Scientist: The target is the ribonuclease VapC from Prosthecobacter: MSILLDSSVLIAALAPDEDRHEECLALLMKGDCVICAHALLETFSTLTGGKLGMKVDADVVAQLLSLTVIPRVHLVELSAEDILKALRVARKHGVRGGAVYDYVHLVAARKAEVTELYTVNLTDFQALRRQGDPEIRRP

The starting design is a minibinder of 67 residues: SRKRRILEKMLKEVAEEMEAVLERIREAKRKGEEPDEEDKELFDELVKLFLEILRAMREERRRERRR

Folding the sequences together gives this model.
Amino acid sequence: MSILLDSSVLIAALAPDEDRHEECLALLMKGDCVICAHALLETFSTLTGGKLGMKVDADVVAQLLSLTVIPRVHLVELSAEDILKALRVARKHGVRGGAVYDYVHLVAARKAEVTELYTVNLTDFQALRRQGDPEIRRP
Amino acid sequence: SRKRRILEKMLKEVAEEMEAVLERIREAKRKGEEPDEEDKELFDELVKLFLEILRAMREERRRERRR
């Protein structure tokens, strides 16, 4: 059984003051989880941008991701072809506007053939889930 | 500030140790061996320490902005 962690789980794992931090860190530390490569950018944006009060320098966030995330996960990359193929059928998933950013994680989950997707945003992903998508879990 | 610079130095030292430990773990795996349990535990502890130093740096940055 393989699982994918979305950006919200990754962010909470790396931010000790966040709700469910311990659960998210435990998932990351277990190892062998899948992440979409885009999750690295979303995590970078959150940790450097001050949203969580963590205006961490860019090179420090890059180092954090390299040392704490990359060694423990299997990274799934989406090519332009992967993305465009997914966008052409996005209507069937009810995807519009900003929902595309959550949808990218589902696309990565299908490409990696994972059975479960973990997110702290359960409701958002349940709304997007369709036949053939992984089960959505909260950490 | 001086406290911030001390924290930055600590972060660099922790990261260097993490890189060394990680390389030992990867070398064991390349040989088809189980990594040393002590190295696995040390790496996990260093991850937590890295995160706590980041937390302290964030709090120091907040204090500097509120001055």

Where do the two meet?

Colleague: Two binder helices lie against the target. The first reaches target Q63, L67 and P71. The second covers a hydrophobic patch including target L14, L25, M29 and L64, with target R72 at one end and loops bearing P16, D17, M54 and K55 at the other. Each effect described rests on a score for a predicted interface, so structures and outcomes alike are computed, not measured.

Scientist: With the starting design as the baseline, what does E to Y at position 52 do?

Colleague: Binder E52, on the second helix, only grazes target P16. The design is level with the baseline by the score and is not kept. The tyrosine finds no lasting partner, which suggests that this position contributes little.

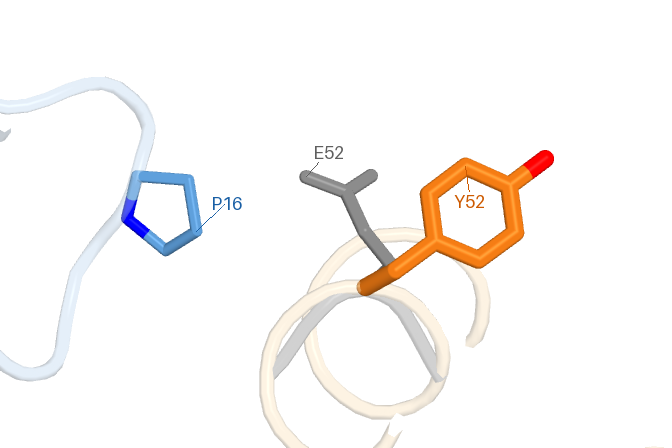
E to Y at position 52 near target P16, with the old side chain gray, the new one orange and target residues blue. Dashes in these pictures mark polar contacts in a single prediction; the discussion ignores those that don't recur across predictions.

Scientist: What about its neighbor, L to V at position 51?

Colleague: Binder L51 rests against target L14 and L25. By the score, this design is inferior. Valine touches target L14 and P16 but not L25, and a new salt bridge between binder R58 and target E18 does not make up the difference. The shorter side chain probably fills the patch less well.

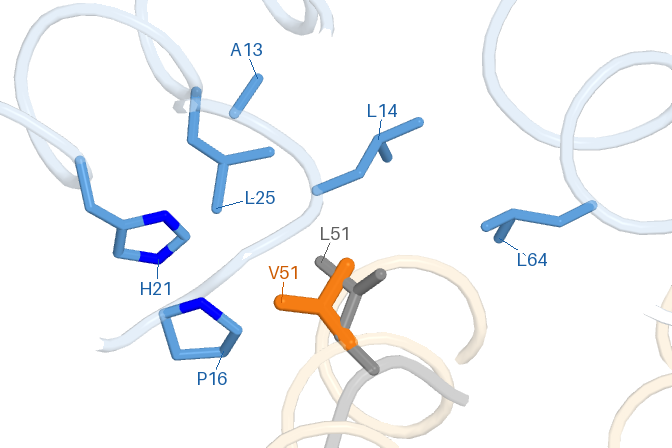
L to V at position 51, with target L14, P16 and L25.

Scientist: Suppose we combine A to S at position 15 with L to A at position 54.

Colleague: Binder A15, on the first helix, touches target Q63, and binder L54, on the second, touches target L64. The pair is far inferior by the score. Serine hydrogen bonds to target Q63, alanine only brushes target V56 and V60, and binder V47 loses target M29. Losing leucine's hydrophobic bulk is a plausible cause, though neither replacement is isolated.

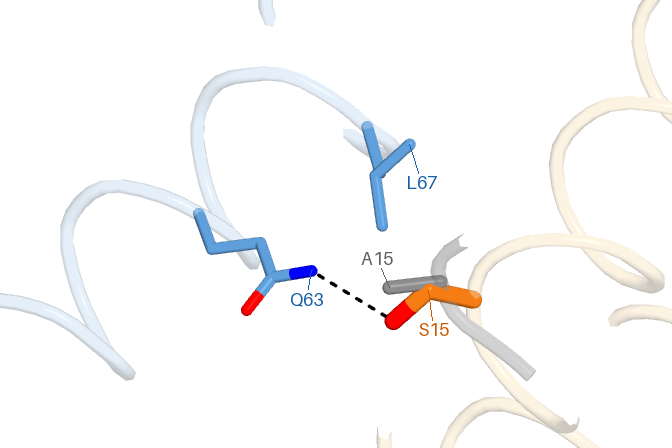
A to S at position 15, with target Q63 and L67.

Scientist: And L to H at position 22 with R to L at position 65?

Colleague: Binder L22, on the first helix, lies on target P71, while binder R65 sits near the like charge of target K55. The score rates the design inferior. Histidine still meets target P71, the new leucine has no steady partner, and binder R61 stops packing against target K55. A more polar residue on the proline may outweigh any relief of repulsion, but the effects cannot be separated.

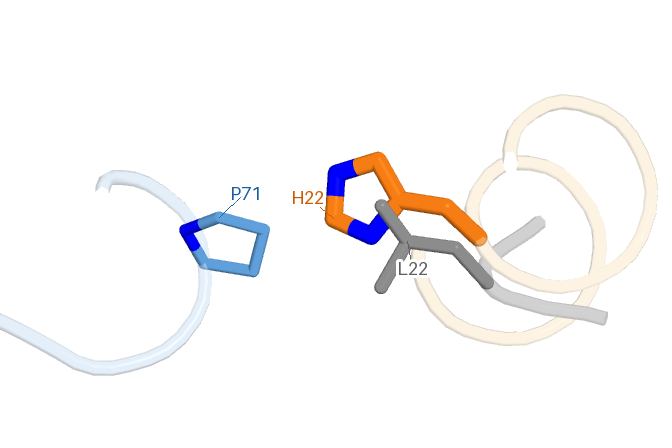
L to H at position 22 beside target P71.

Scientist: What happens with D to W at position 44 and R to W at position 55?

Colleague: Both are on the second helix. Binder D44 touches target M29 and forms a salt bridge with target R72; binder R55 does likewise with target P16 and D17. This design comes out inferior by the score. Binder W44 covers target L25 and M29, and binder W55 spreads over target A15, P16, D17 and M54. Both salt bridges vanish, however, along with some packing by binder A15, L51 and R61. Added bulk apparently cannot repay those losses.

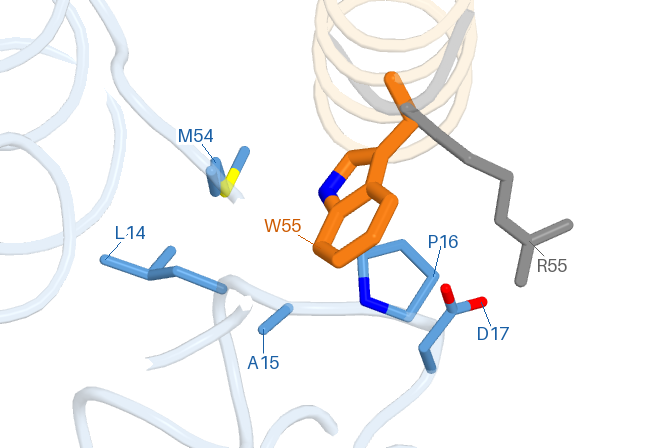
R to W at position 55, with target A15, P16, D17 and M54.

Scientist: How about L to I at position 22 with V to A at position 47?

Colleague: Binder L22 meets target P71, and binder V47, on the second helix, sits against target M29 and T68. The design is far superior by the score and becomes the baseline. Isoleucine reaches both target L67 and P71, while alanine only skims target T68 and R72. Binder F43, K48 and F50 gain packing on target P71, M29 and Q63, respectively, though binder A15 and R61 lose theirs. The helices may settle more snugly, but the credit belongs to the pair.

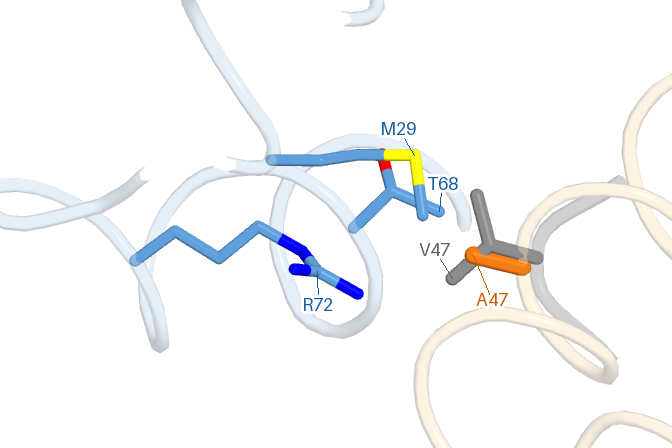
V to A at position 47, with target M29, T68 and R72.

Scientist: From there, what of F to V at position 50 with R to Q at position 58?

Colleague: On the second helix, binder F50 lies over target Q63 and L64, and binder R58 pairs with target D17 and touches target M54. By the score, the result is far inferior. The prediction cannot place the binder reliably, so the new contacts are unknown. Removing an aromatic ring and a salt bridge together may leave too little to anchor it.

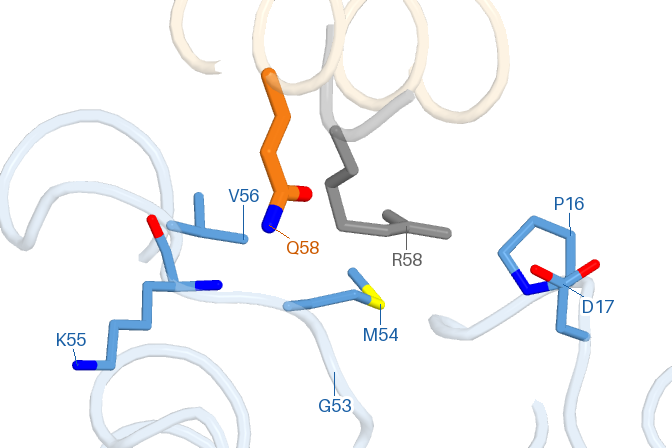
R to Q at position 58, with target D17 and M54.

Scientist: Take V to I at position 14 with R to N at position 55.

Colleague: Binder V14, on the first helix, has no stable target contact. Binder R55 lies on target P16, hydrogen bonds to its backbone and pairs with target D17. The score marks this design far inferior. Isoleucine also finds no partner, and asparagine keeps only the packing on target P16. The lost polar contacts are the likelier cause, although an indirect effect of position 14 is possible.

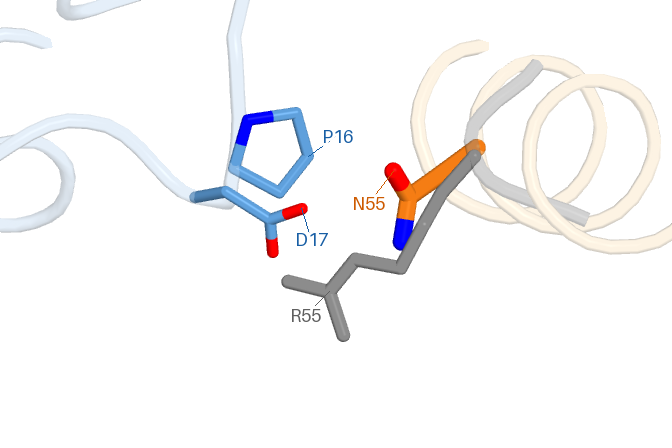
R to N at position 55, with target P16 and D17.

Scientist: What does F to Y at position 43 do?

Colleague: Binder F43, on the second helix, leans on target P71 and R72. The score is essentially unchanged, so the baseline stands. Tyrosine keeps both contacts and adds a hydrogen bond to the backbone of target L67. That bond may only repay the cost of taking a hydroxyl out of water.

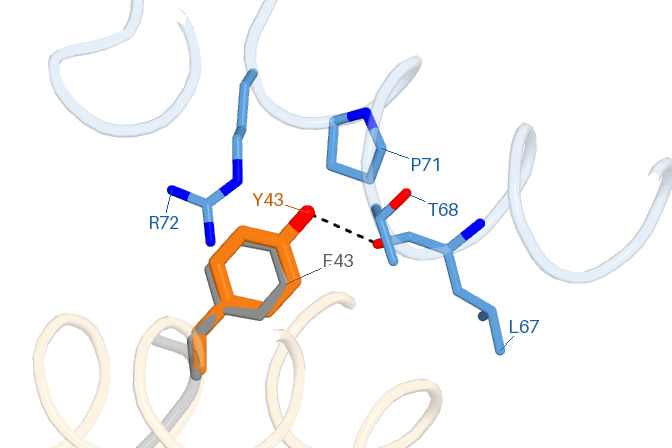
F to Y at position 43, with target L67, P71 and R72.

Scientist: And R to Q at position 62?

Colleague: Binder R62, late in the second helix, just reaches target G53. The design ties with the baseline by the score and is set aside. Glutamine makes no steady contact, and binder R65 comes near the like charge of target K55. There seems to be little here to lose.

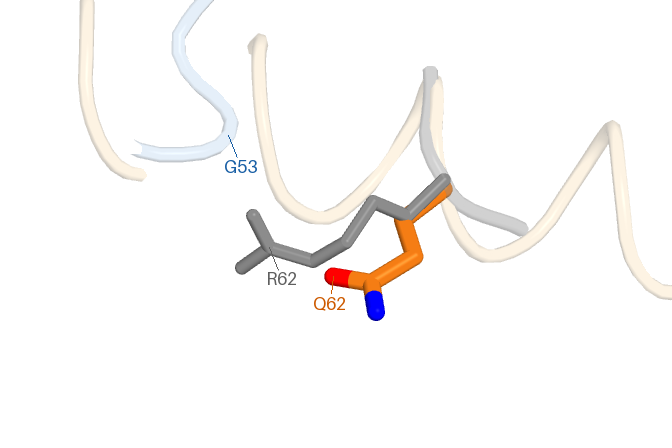
R to Q at position 62 near target G53.

Scientist: How does R to H at position 55 fare?

Colleague: Binder R55 holds target P16 through packing and a backbone hydrogen bond, and target D17 through a salt bridge. Histidine proves inferior by the score. Only the packing on target P16 survives, presumably because histidine is shorter and mostly uncharged.

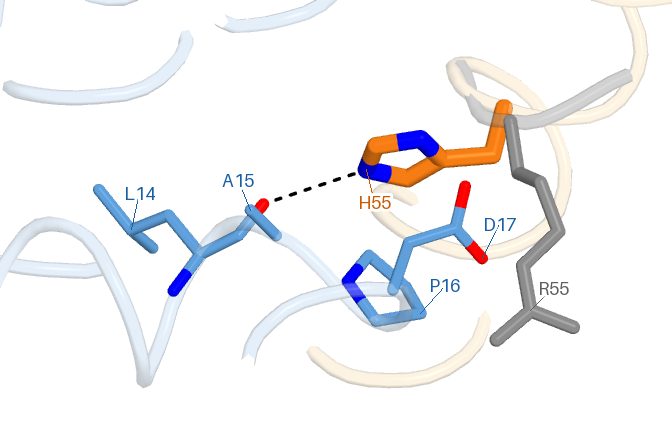
R to H at position 55, with target P16 and D17.

Scientist: What about L to M at position 51?

Colleague: In this baseline, binder L51 rests on target L14. The replacement is inferior by the score. Yet methionine touches target L14, P16, L25 and T68, while binder A47 and R55 gain packing on target T68 and D17, respectively. The contacts do not explain the result; holding a flexible side chain still may carry a cost.

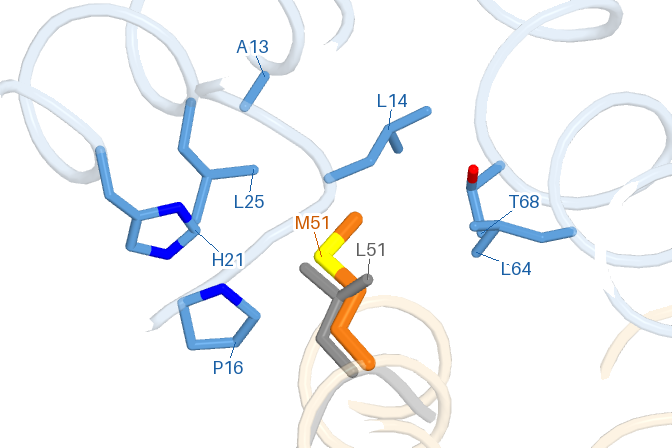
L to M at position 51, with target L14, P16, L25 and T68.

Scientist: And A to T at position 47?

Colleague: Binder A47 makes only glancing contact with target T68 and R72. The score rates this design superior, and it is carried forward as the baseline. Threonine sits against both residues and hydrogen bonds to target R72, while binder R62 gains a hydrogen bond to the backbone of target G53. A small side chain with a hydroxyl seems to suit this partly polar spot.

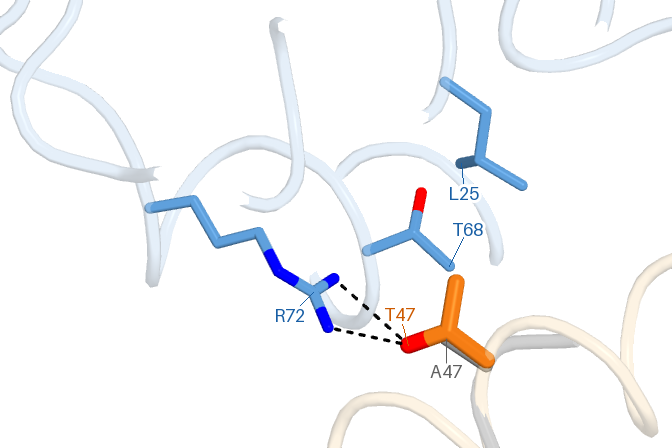
A to T at position 47, with target T68 and R72.

Scientist: Next door, what does K to I at position 48 do?

Colleague: Binder K48 lies along target M29. The two designs are comparable by the score, and lysine stays. Isoleucine hardly reaches target L25 and M29, while binder R58 picks up target V56. Extra hydrophobicity probably offers little without close packing.

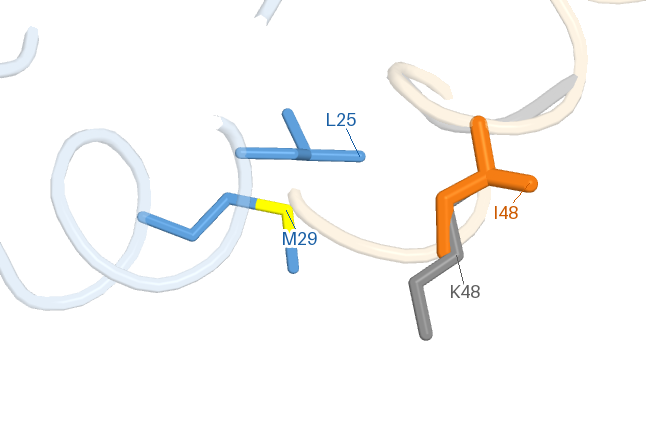
K to I at position 48, with target L25 and M29.

Scientist: Suppose F to Y at position 43 comes with D to N at position 44.

Colleague: Binder F43 touches target P71 and R72, and binder D44 touches target M29 and pairs with target R72. The score scarcely moves, so neither replacement is kept. The packing persists, tyrosine bonds to the backbone of target L67, and asparagine trades the salt bridge for a hydrogen bond to target R72. A neutral polar partner may suffice there, at least alongside tyrosine.

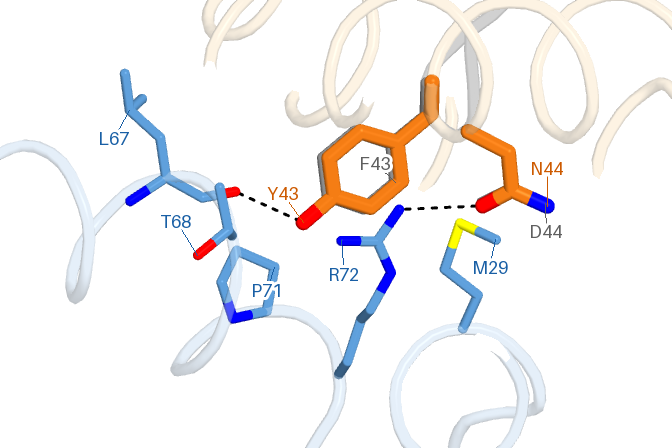
F to Y at position 43 and D to N at position 44, with target M29, L67, P71 and R72.

Scientist: What comes of R to I at position 58?

Colleague: In the current baseline, binder R58 rests on target M54, without its earlier salt bridge. The design is on a par by the score, and arginine remains. Isoleucine touches target M54 and V56, but binder L54 loses target V60 and L64, and binder R55 loses its backbone bond to target P16. The gains and losses may cancel.

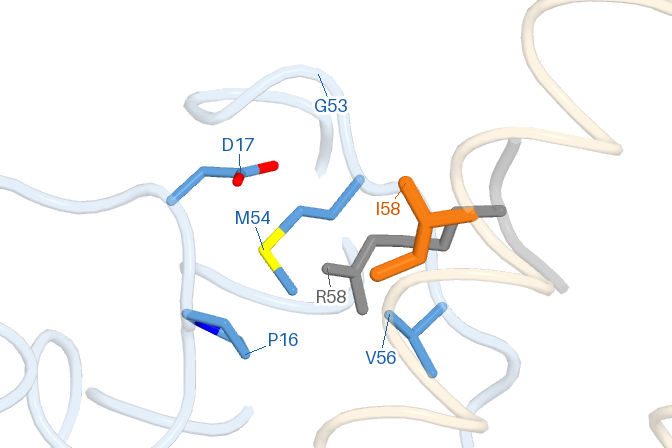
R to I at position 58, with target M54 and V56.

Scientist: On the first helix, how about R to T at position 26?

Colleague: Binder R26 lightly brushes target I70 and P71. By the score there is no real difference, and the baseline holds. Threonine has no lasting contact, so those light touches appear dispensable.

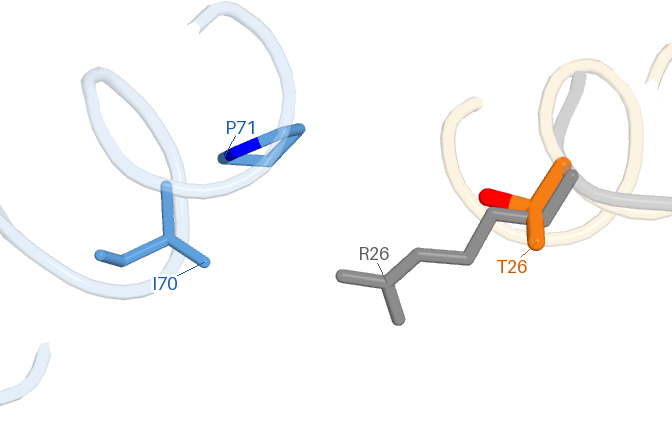
R to T at position 26, with target I70 and P71.

Scientist: What if F to Y at position 43 accompanies R to H at position 55?

Colleague: Binder F43 meets target P71 and R72, and binder R55 engages target P16 and D17. The combination roughly matches the baseline by the score and is not adopted. Tyrosine keeps the packing and hydrogen bonds to target R72 and the backbone of target L67. Histidine touches target P16 and D17 without arginine's polar bonds. Tyrosine may offset the cost seen with histidine alone, but the baseline has also changed since then.

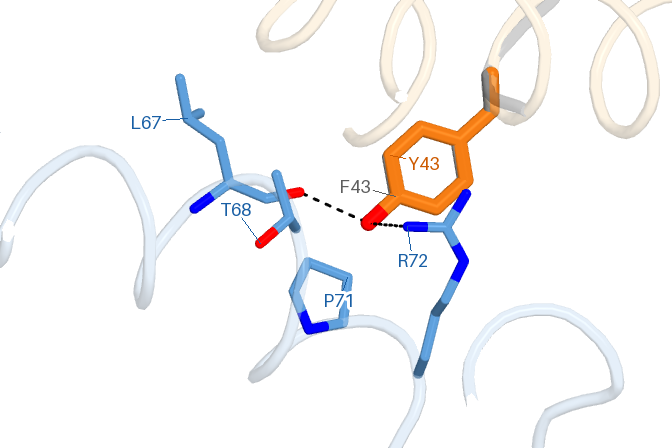
F to Y at position 43, with target L67, T68, P71 and R72.

Scientist: And K to E at position 40?

Colleague: Binder K40, on the second helix, has no steady partner on the target. The score stays about the same, as does the choice of baseline. Glutamate makes no lasting contact either, which probably explains why reversing the charge matters so little.

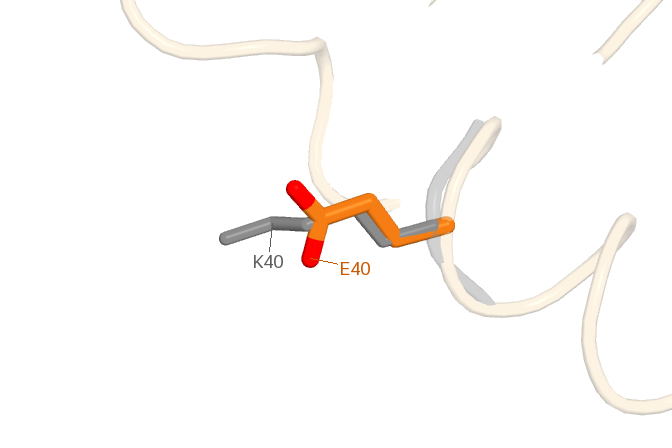
K to E at position 40, with no target residue close enough to be drawn.

Scientist: Which design is best overall?

Colleague: It is this one: SRKRRILEKMLKEVAEEMEAVIERIREAKRKGEEPDEEDKELFDELTKLFLEILRAMREERRRERRR

It carries L to I at position 22 and, by way of alanine, V to T at position 47. It is far superior to the start by the score, and its interface is predicted with confidence.

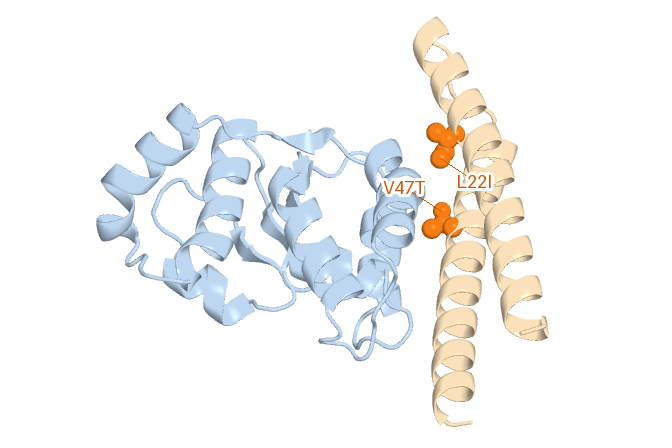
The final complex, with the target pale blue, the binder pale orange and side chains that differ from the start as orange spheres.

Scientist: So what does this target want from a binder?

Colleague: The predictions favor a well-fitted hydrophobic center. Binder M18 and I22 cover target L67, an aromatic ring at position 43 lies on target P71 and R72, and binder F50 and L54 cover target L64. At position 51, facing target L14 and L25, leucine is preferred to valine or methionine.

Around that center they favor matched polar partners: threonine at position 47 and aspartate, or perhaps asparagine, at position 44 for target R72, and arginine at position 55 for target P16 and D17. Binder R58, R61 and R62 line the target loop from G53 to D57, although single replacements at positions 58 and 62 change little, as do those at 26, 40, 48 and 52.

The predictions disfavor designs that shrink binder F50 or L54, put histidine at position 22, or trade salt bridges for tryptophans, though all of that evidence comes from paired replacements. Extra contacts alone do not earn a superior score, so the favored side chain is one whose shape and polarity fit its part of the site.